The target was a bacterial RusA family crossover junction endodeoxyribonuclease.

Target sequence: MTYICQEIKGVPYSKHKRRGKVTAPAEWTQKIIDQTKDLPRVKEACVLNITFLLPPDKFPTDFPYGPDLDNLLKRFLDALNRTIFSETSGKDSCIVSLNVMKTKVESESVAGALLEVLPVSIT

Starting minibinder sequence: QLPRIEEVELDAEFKGETYYVRLAFNEDNDSMFIREIYTSKGERLYHFYDSKFREIVREKVKELLQ

Structure prediction before any mutation:
């Protein structure tokens, strides 16, 4: 039975950058890996809850509200497939319910992601 | 060997308003997943993750669980 509750620090990215600090998306991926590598491995059906905490330049107060949630999720899951989902042949296919949101925080220093994994048998 | 994750429901005051919070708290590393925030009128908030609010909630959780 695997139950995870973890705060992940770093500025979330969704896409590869072609200019500026082009390493930043890969650095976000690595921060997710580093902060989840020691967590329990998920080996059964699960519920996954994620809240992305975006700094102001990535979550403006008016539409459009920053990076697409599905693109943020894709990069995040690619990282988790190397850690908490790495020990199942289906990787993240064990997720039977997925809840994802994005919201604004005050600055990059408090940006990140909130991660919760619940086993289905409890719910 | 099981993670020490507690489910907590509490109220917290922030800038003169009362909020009701449902969350999961990891006692091993103080990580917190806020699941739901409601106003005193029962309206659910989706975009209210002010870092000072989160620290008030974290401190209150730690007091409740000690």
């Amino acid at each position: 039975m695997t139950y995870i509750c973890q705060e992940i620090k770093g500025v979330p990215y969704s896409k590869h950058k072609r200019r500026g600090k082009v390493t930043a998306p890969a650095e976000w991926t690595q921060k997710i890996i580093d902060q989840t590598k020691d967590l329990p491995r998920v080996k059964e059906a699960c519920v996954l809850n994620i809240t992305f905490l975006l700094p102001p330049d990535k979550f403006p107060t008016d539409f459009p509200y920053g990076p697409d949630l599905d693109n943020l999720l894709k990069r995040f899951l690619d990282a988790l497939n190397r850690t908490i989902f790495s020990e199942t042949s289906g990787k993240d296919s064990c997720i039977v319910s997925l809840n994802v949101m994005k919201t604004k925080v005050e600055s990059e220093s408090v940006a990140g992601a909130l991660l919760e994994v619940l086993p289905v048998s409890i719910t | 060997q099981l993670p020490r994750i507690e489910e907590v429901e509490l109220d917290a005051e922030f800038k003169g308003e009362t909020y009701y919070v449902r969350l999961a708290f990891n006692e091993d590393n103080d990580s917190m997943f806020i699941r739901e925030i409601y106003t005193s009128k029962g309206e659910r908030l989706y975009h209210f993750y002010d870092s000072k609010f989160r620290e008030i909630v974290r401190e209150k959780v730690k007091e409740l669980l000690q």

All structures and outcomes described here were computed from models of the binding interface; none was measured.

The first round changed the binder's Ala24 to Leu and Arg54 to Phe, with the starting design as the template. Ala24, on the second strand, grazed target Tyr3, Cys5 and Glu116, while Arg54, on the helix, formed a salt bridge with target Glu7 and lay against Leu114. The variant underperformed in silico and was discarded. Leu24 packed against target Cys5 and Glu116, and Phe54 against Glu7 and Leu114, but the salt bridge was gone and binder Ile5 lost contact with Cys5. The new packing may not have repaid these losses, though neither edit was tested alone.

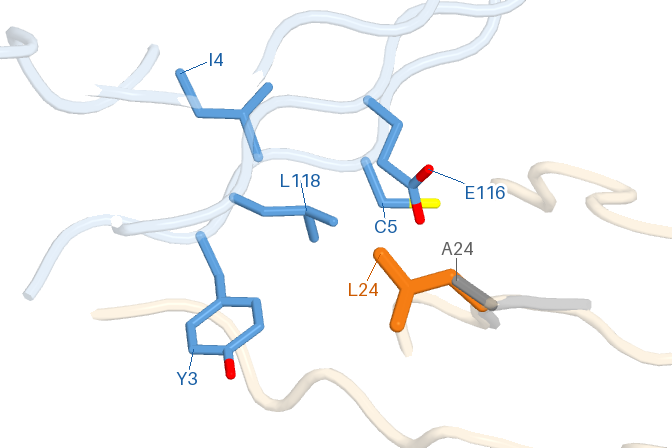
Ala24 to Leu near target Tyr3, Cys5 and Glu116, with the old side chain in gray, the new one in orange and target residues in blue. Each close-up shows one of several predicted models, with close polar atoms joined by dashes; the discussion ignores those that don't recur across predictions.

Round 2 changed Phe33 to Pro on the binder's third strand, where the aromatic ring rested on target Asn49, Leu114, Leu115 and Glu116. The edit was predicted to destabilize the complex severely, and the template stood. No reliable binding pose emerged. Proline removes the ring and also lacks the backbone NH used in strand pairing, so both packing and local structure probably suffered.

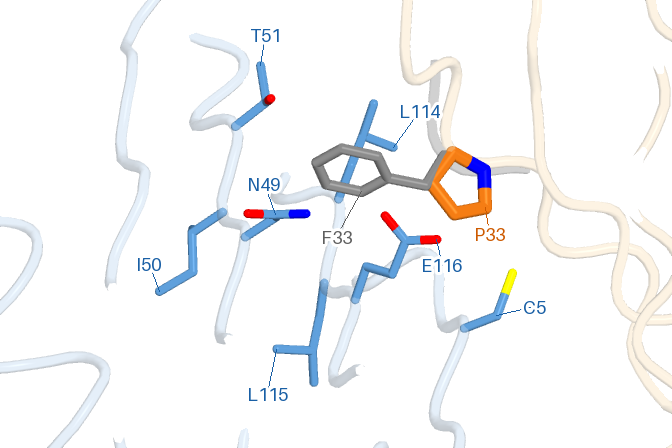
Phe33 to Pro with target Asn49, Leu114, Leu115 and Glu116.

Round 3 combined Ser31 to Arg with Arg54 to Gln. Ser31, also on the third strand, sat against target Cys5, Gln6 and Glu7 and hydrogen-bonded to the Glu7 backbone; Arg54 paired with the charge of that same glutamate. By the model, the variant was far less likely to bind, and it was dropped. It could not be placed on the target with confidence. A long arginine may not fit where serine approached the target backbone, although the helix edit could have contributed.

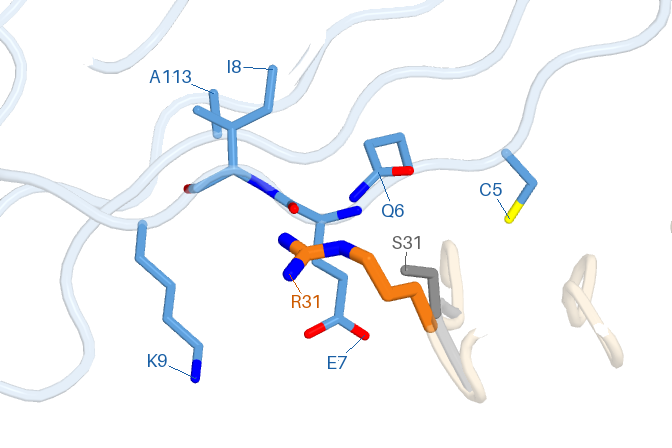
Ser31 to Arg, laid onto the earlier design's pose, beside target Cys5, Gln6 and Glu7.

In round 4, Ile5 to Trp accompanied Arg58 to Ala. Ile5, on the binder's first strand, packed against target Tyr3, Ile4 and Cys5, and the helical Arg58 made a salt bridge with target Glu7. The pair scored far below the template and was rejected. The docking was uncertain, which could reflect crowding by the indole, loss of the charge pair, or both.

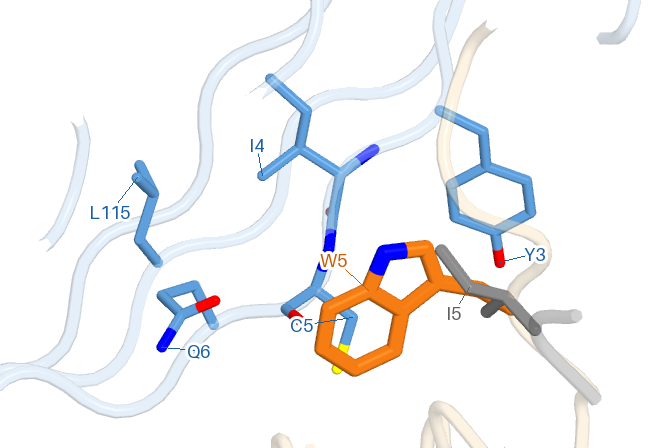
Ile5 to Trp, superimposed on the earlier design's pose, beside target Tyr3, Ile4 and Cys5.

Round 5 changed Asp50 to His at a binder loop position with no consistent target contact. This variant outperformed the template in silico and replaced it. His50 packed against target Glu106 and binder Tyr49 reached target Met101, while Arg54 gave up its contacts with target Glu7 and Leu114. Removing a negative charge near Glu106 may have eased repulsion and let the loop settle closer.

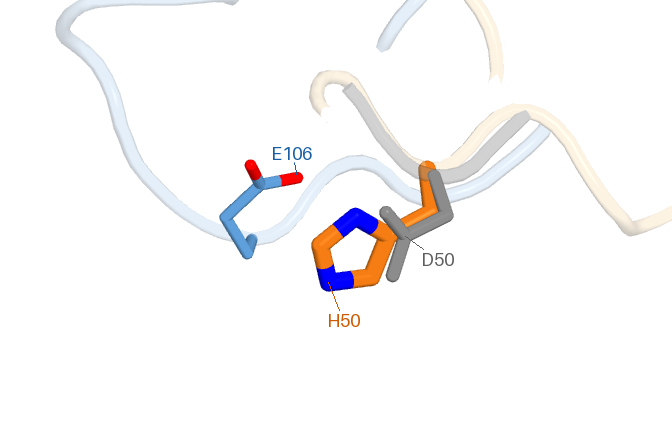
Asp50 to His beside target Glu106.

Round 6 introduced two loop edits, Lys41 to Asp and His47 to Phe. Lys41 had no lasting contact with the target, whereas His47 now lay against target Phe59. Together the edits were predicted to stabilize the complex, and both entered the template. Phe47 packed against target Phe59 and Thr103, binder Tyr46 gained contact with target Met101, and Asp41 stayed off the interface. A less polar ring plausibly suited this patch, but its effect was not separated from that of Asp41. His50 no longer packed against target Glu106, suggesting that this contact was dispensable.

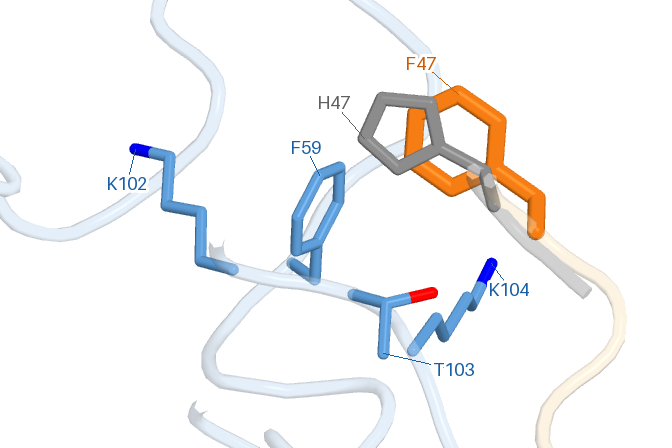
His47 to Phe with target Phe59, Lys102, Thr103 and Lys104.

Round 7 paired Ser31 to Gln with Phe33 to Leu. Ser31 still bonded to the target Glu7 backbone, and Phe33 covered target Asn49, Ile50 and Leu114 through Glu116. The result fell far below the template in score and was set aside. The model found no convincing pose. Glutamine may have been too long for one site, or leucine too small to replace a flat ring at the other.

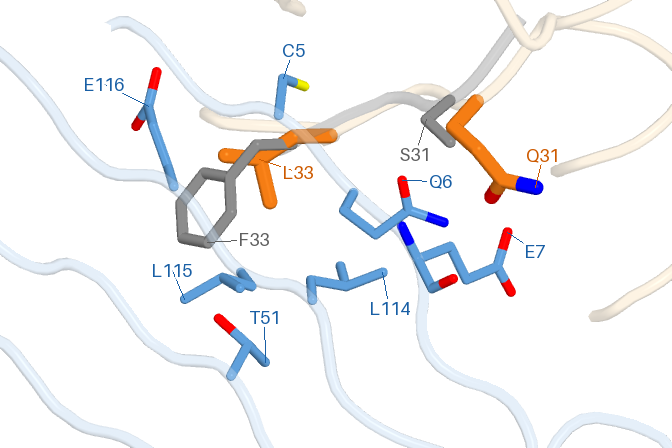
Ser31 to Gln and Phe33 to Leu with target Cys5, Gln6, Glu7, Leu114 and Glu116.

Round 8 changed Arg35 to Met on the third strand, where arginine hydrogen-bonded to target Tyr3 and formed a salt bridge with Glu116. The variant scored about level with the template, which kept its arginine. Met35 only brushed target Glu116. The lost polar contacts apparently added little, as can happen when water competes for the same groups.

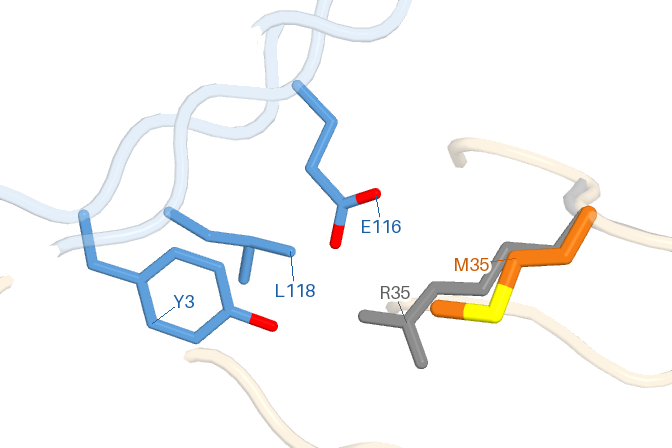
Arg35 to Met near target Tyr3, Glu116 and Leu118.

Round 9 combined Ile5 to Trp with Phe47 to Lys. Ile5 lay along target Tyr3 through Cys5, and Phe47 against target Phe59 and Thr103. The model judged this variant much less likely to bind, and it went no further. No dependable pose was obtained. Lysine would put a charge on a largely nonpolar patch, and tryptophan might crowd the target strand. Trp5 had now appeared in two poor variants, but never alone.

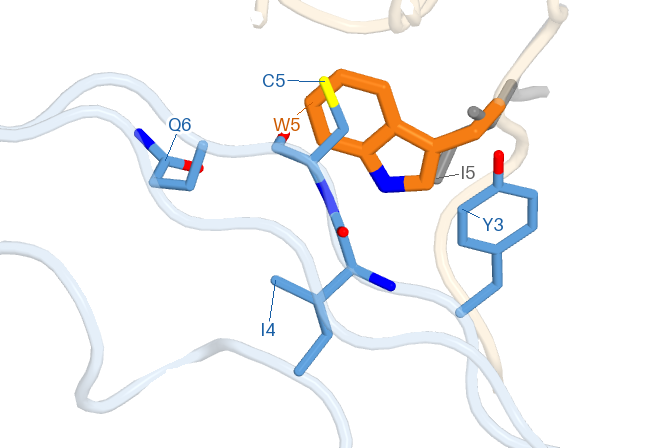
Ile5 to Trp, placed on the earlier design's pose, with target Tyr3, Ile4, Cys5 and Gln6.

Round 10 changed Ile5 to Leu, again at the binder's contact with target Tyr3, Ile4 and Cys5. Performance in silico was essentially unchanged, and isoleucine was retained. Leu5 kept Tyr3 and Cys5 but not Ile4, while binder Leu2 and Pro3 came to rest on target Tyr3. A medium-sized aliphatic side chain seemed sufficient here, whatever its branching.

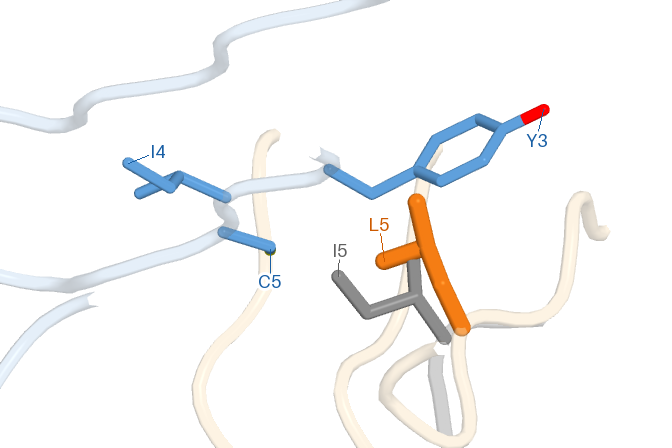
Ile5 to Leu beside target Tyr3, Ile4 and Cys5.

In round 11, Phe33 to Ser was joined by Tyr46 to Val. Phe33 spanned the target strands carrying Asn49 and Leu114; Tyr46, in a loop, packed against target Met101 and made a backbone hydrogen bond to Thr103. A large destabilization of the complex was predicted, so neither edit was kept. The binder's position was left unresolved. Shrinking both aromatic residues probably stripped packing from two parts of the interface at once.

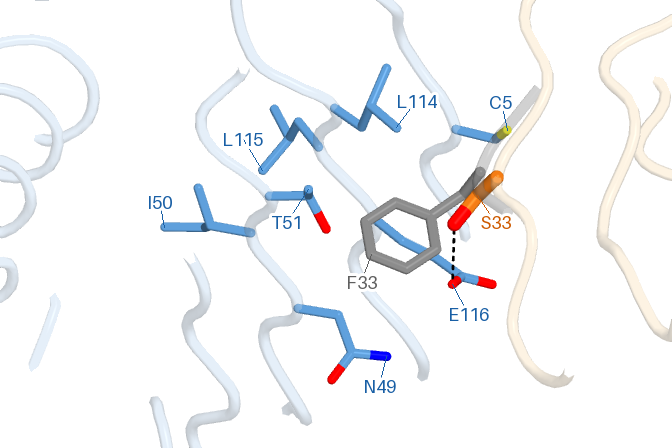
Phe33 to Ser with target Asn49, Ile50, Leu114 and Glu116.

Round 12 changed Phe33 to Trp, at the ring's site on target Asn49, Ile50 and Leu114 through Glu116. The variant underperformed by a wide margin in silico and was rejected. Trp33 preserved those contacts and added a hydrogen bond to target Glu116, and binder Arg54 regained target Glu7 and Leu114. However, binder Ile5 lost target Ile4 and Cys5, and Tyr46 lost its packing on Met101. The larger ring may have shifted the binder enough to loosen the contacts on either side.

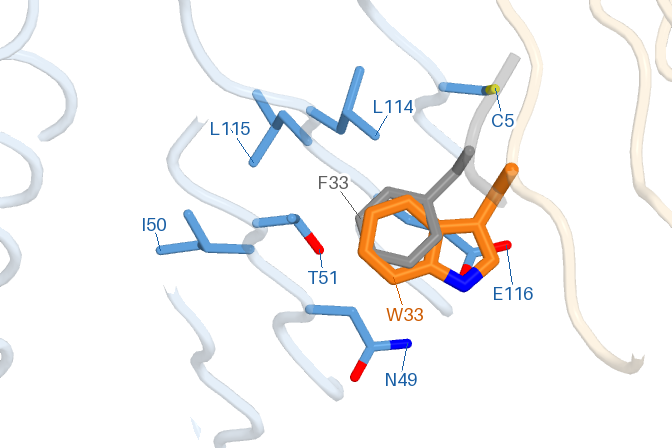
Phe33 to Trp among target Asn49, Ile50, Leu114, Leu115 and Glu116.

Round 13 changed Ser31 to Ile, where serine nestled against target Cys5 through Glu7 and bonded to the backbone. This single edit made binding far less likely, by the model, and was not adopted. No trustworthy pose remained. Isoleucine is bulkier and has no hydroxyl, so the result, like those with arginine and glutamine, suggested a tight site suited to a small polar residue.

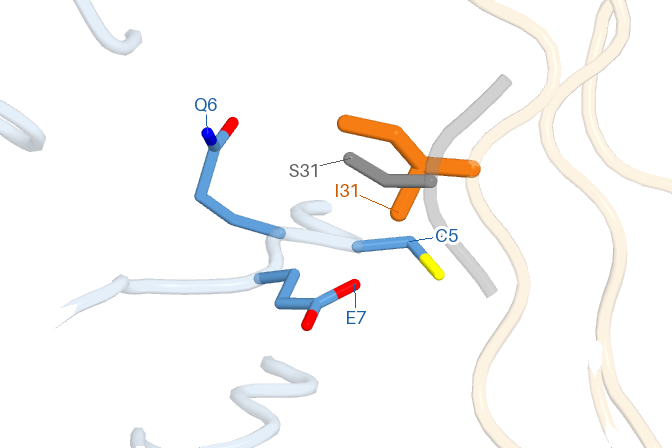
Ser31 to Ile beside target Cys5, Gln6 and Glu7.

Round 14 brought Ile34 to Val together with Tyr46 to Phe. Ile34, on the third strand, made only glancing contact with target Leu114, while Tyr46 engaged target Met101 and Thr103. The variant scored well below the template, a large drop, and was discarded. Val34 had no persistent target contact. Phe46 merely grazed Met101 and lacked the backbone bond to Thr103, and binder Tyr49 also lost Met101. The missing hydroxyl or the smaller strand residue may have repositioned the loop.

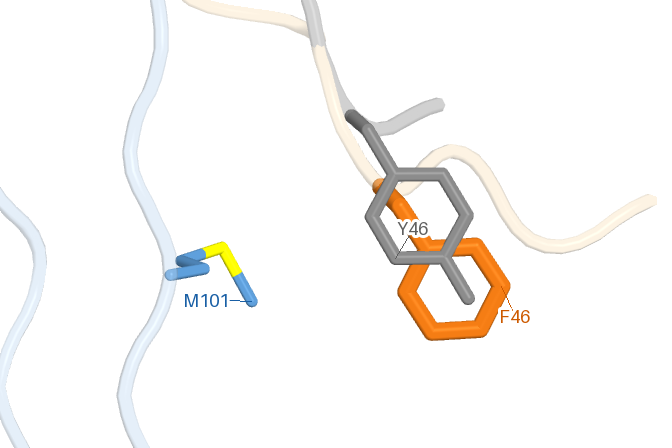
Tyr46 to Phe near target Met101.

Round 15 changed Ser31 to Thr and Met32 to Asn. Both original residues hydrogen-bonded to target Glu7, Met32 through its own backbone. The edits were predicted to destabilize the complex greatly, and the template was retained. Thr31 still packed against target Cys5 through Glu7, but both hydrogen bonds disappeared, and Asn32 only skimmed target Leu114. Binder Arg54 also replaced Arg58 as the partner of Glu7. Threonine's extra methyl group, or asparagine's weaker preference for strands, could have disturbed the pairing with the target.

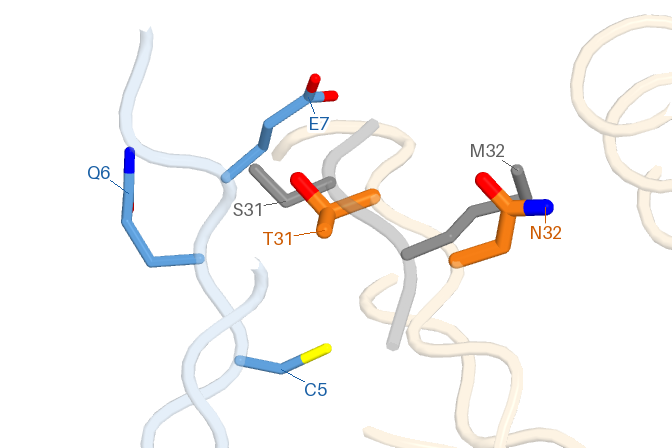
Ser31 to Thr and Met32 to Asn with target Cys5, Gln6 and Glu7.

Round 16 changed the binder's own Glu7 to Leu and Phe25 to Lys. These residues, on the first and second strands, lightly touched target Tyr3 and Cys5, respectively. The variant underperformed the template in silico and was dropped. Neither new side chain held a target contact, and binder Asn29 lost its hydrogen bond to target Gln6. The effect may have been indirect, perhaps through weaker packing within the binder once Phe25 was replaced by a charged residue.

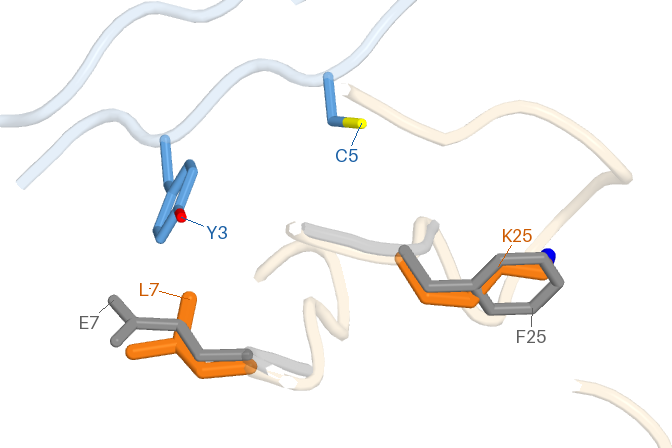
Binder Glu7 to Leu and Phe25 to Lys near target Tyr3 and Cys5.

Round 17 combined Leu2 to Pro with Val61 to Ala. Leu2, near the binder's N terminus, just reached target Met1, and Val61, in the helix, had no regular target contact. By the model, this variant was more likely to bind, and it became the template. Neither Pro2 nor Ala61 engaged the target consistently, so the contacts did not explain the gain.

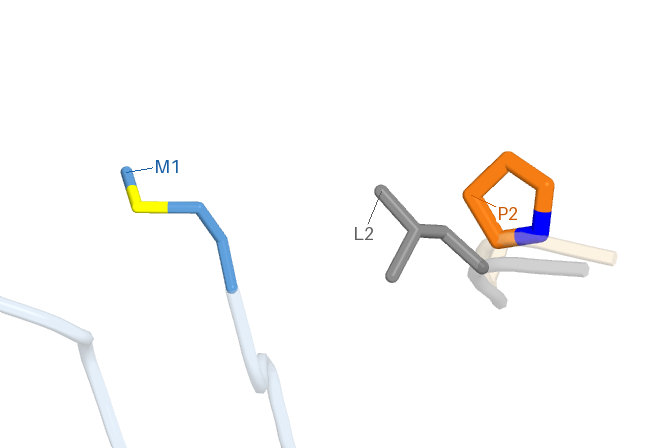
Leu2 to Pro near target Met1.

Round 18 changed Lys52 to Arg in the helix, where lysine made marginal contact with target Glu106. The variant scored on a par with the template and was not carried forward. Arg52 was similarly peripheral, and binder Phe33 lost a contact with target Thr51. Exchanging one positive side chain for another at the rim probably mattered little.

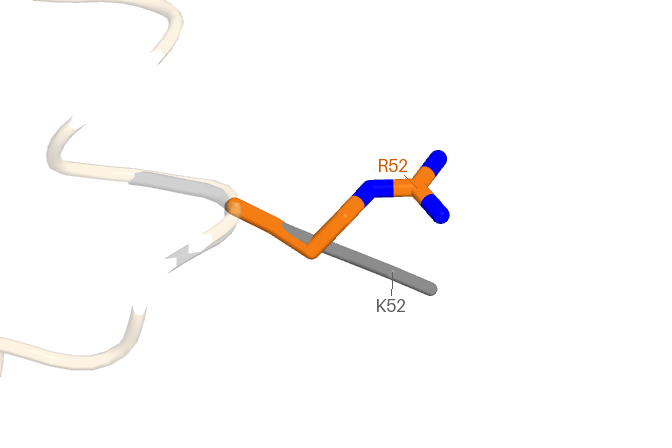
Lys52 to Arg, with no target residue close enough to be drawn.

Round 19 changed Arg54 to Trp. By this stage the arginine only brushed target Glu7, Leu53, Val105 and Val110. The variant scored far below the template and was rejected. Trp54 packed against target Glu7 and Leu114, but binder Tyr49 lost target Thr51, Met101 and Leu114. The indole probably displaced the tyrosine, trading a well-seated contact for a poorer one.

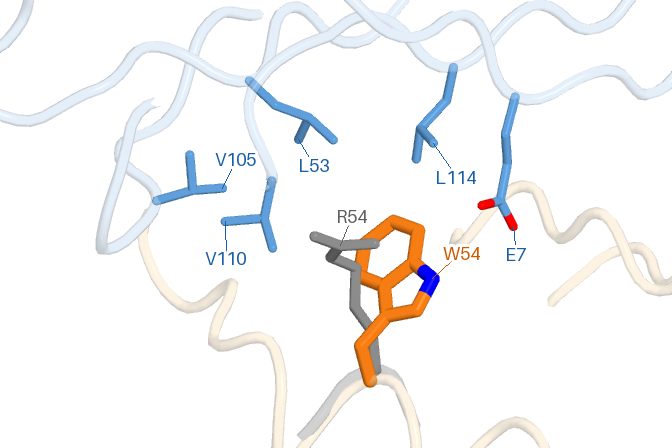
Arg54 to Trp among target Glu7, Leu53, Val105, Val110 and Leu114.

The best design was the round 17 template, carrying Leu2 to Pro, Lys41 to Asp, His47 to Phe, Asp50 to His and Val61 to Ala. It far outperformed the starting design in silico, and its interface was predicted with confidence.

Final sequence: QPPRIEEVELDAEFKGETYYVRLAFNEDNDSMFIREIYTSDGERLYFFYHSKFREIVREKAKELLQ

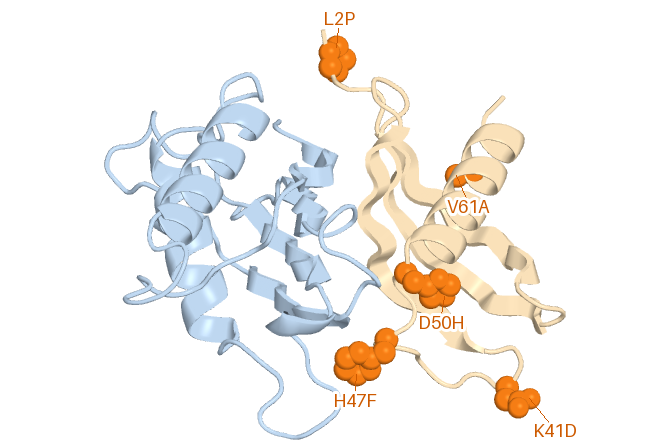
The final complex, with the target in pale blue, the binder in pale orange and side chains that differ from the start as orange spheres.

The predictions favored a close fit along target Cys5 through Glu7, made by binder Asn26, Asn29, Ser31 and the backbone of Met32. Position 31 appeared to need a small hydrogen-bonding side chain, and position 33 a phenylalanine-sized ring over the target's Asn49 and Leu114 strands; every variant altering either fared much worse. Position 5 accepted isoleucine or leucine against target Tyr3 and Cys5.

On the other side of the interface, the models favored aromatic binder residues: Tyr46 on target Met101 and Thr103, Phe47 on Phe59 and Thr103, and Tyr49 across Thr51, Leu53, Met101, Thr103 and Leu114. Near target Glu106, which binder Ser51 hydrogen-bonded, histidine was preferred to aspartate at position 50. The salt bridges of binder Arg35 and Arg54 seemed expendable, while that of Arg58 was never tested alone. The predictions argued against proline at position 33, bulk at position 31 and tryptophan at 33, 54 and possibly 5, and more generally against adding a contact at the cost of neighboring packing.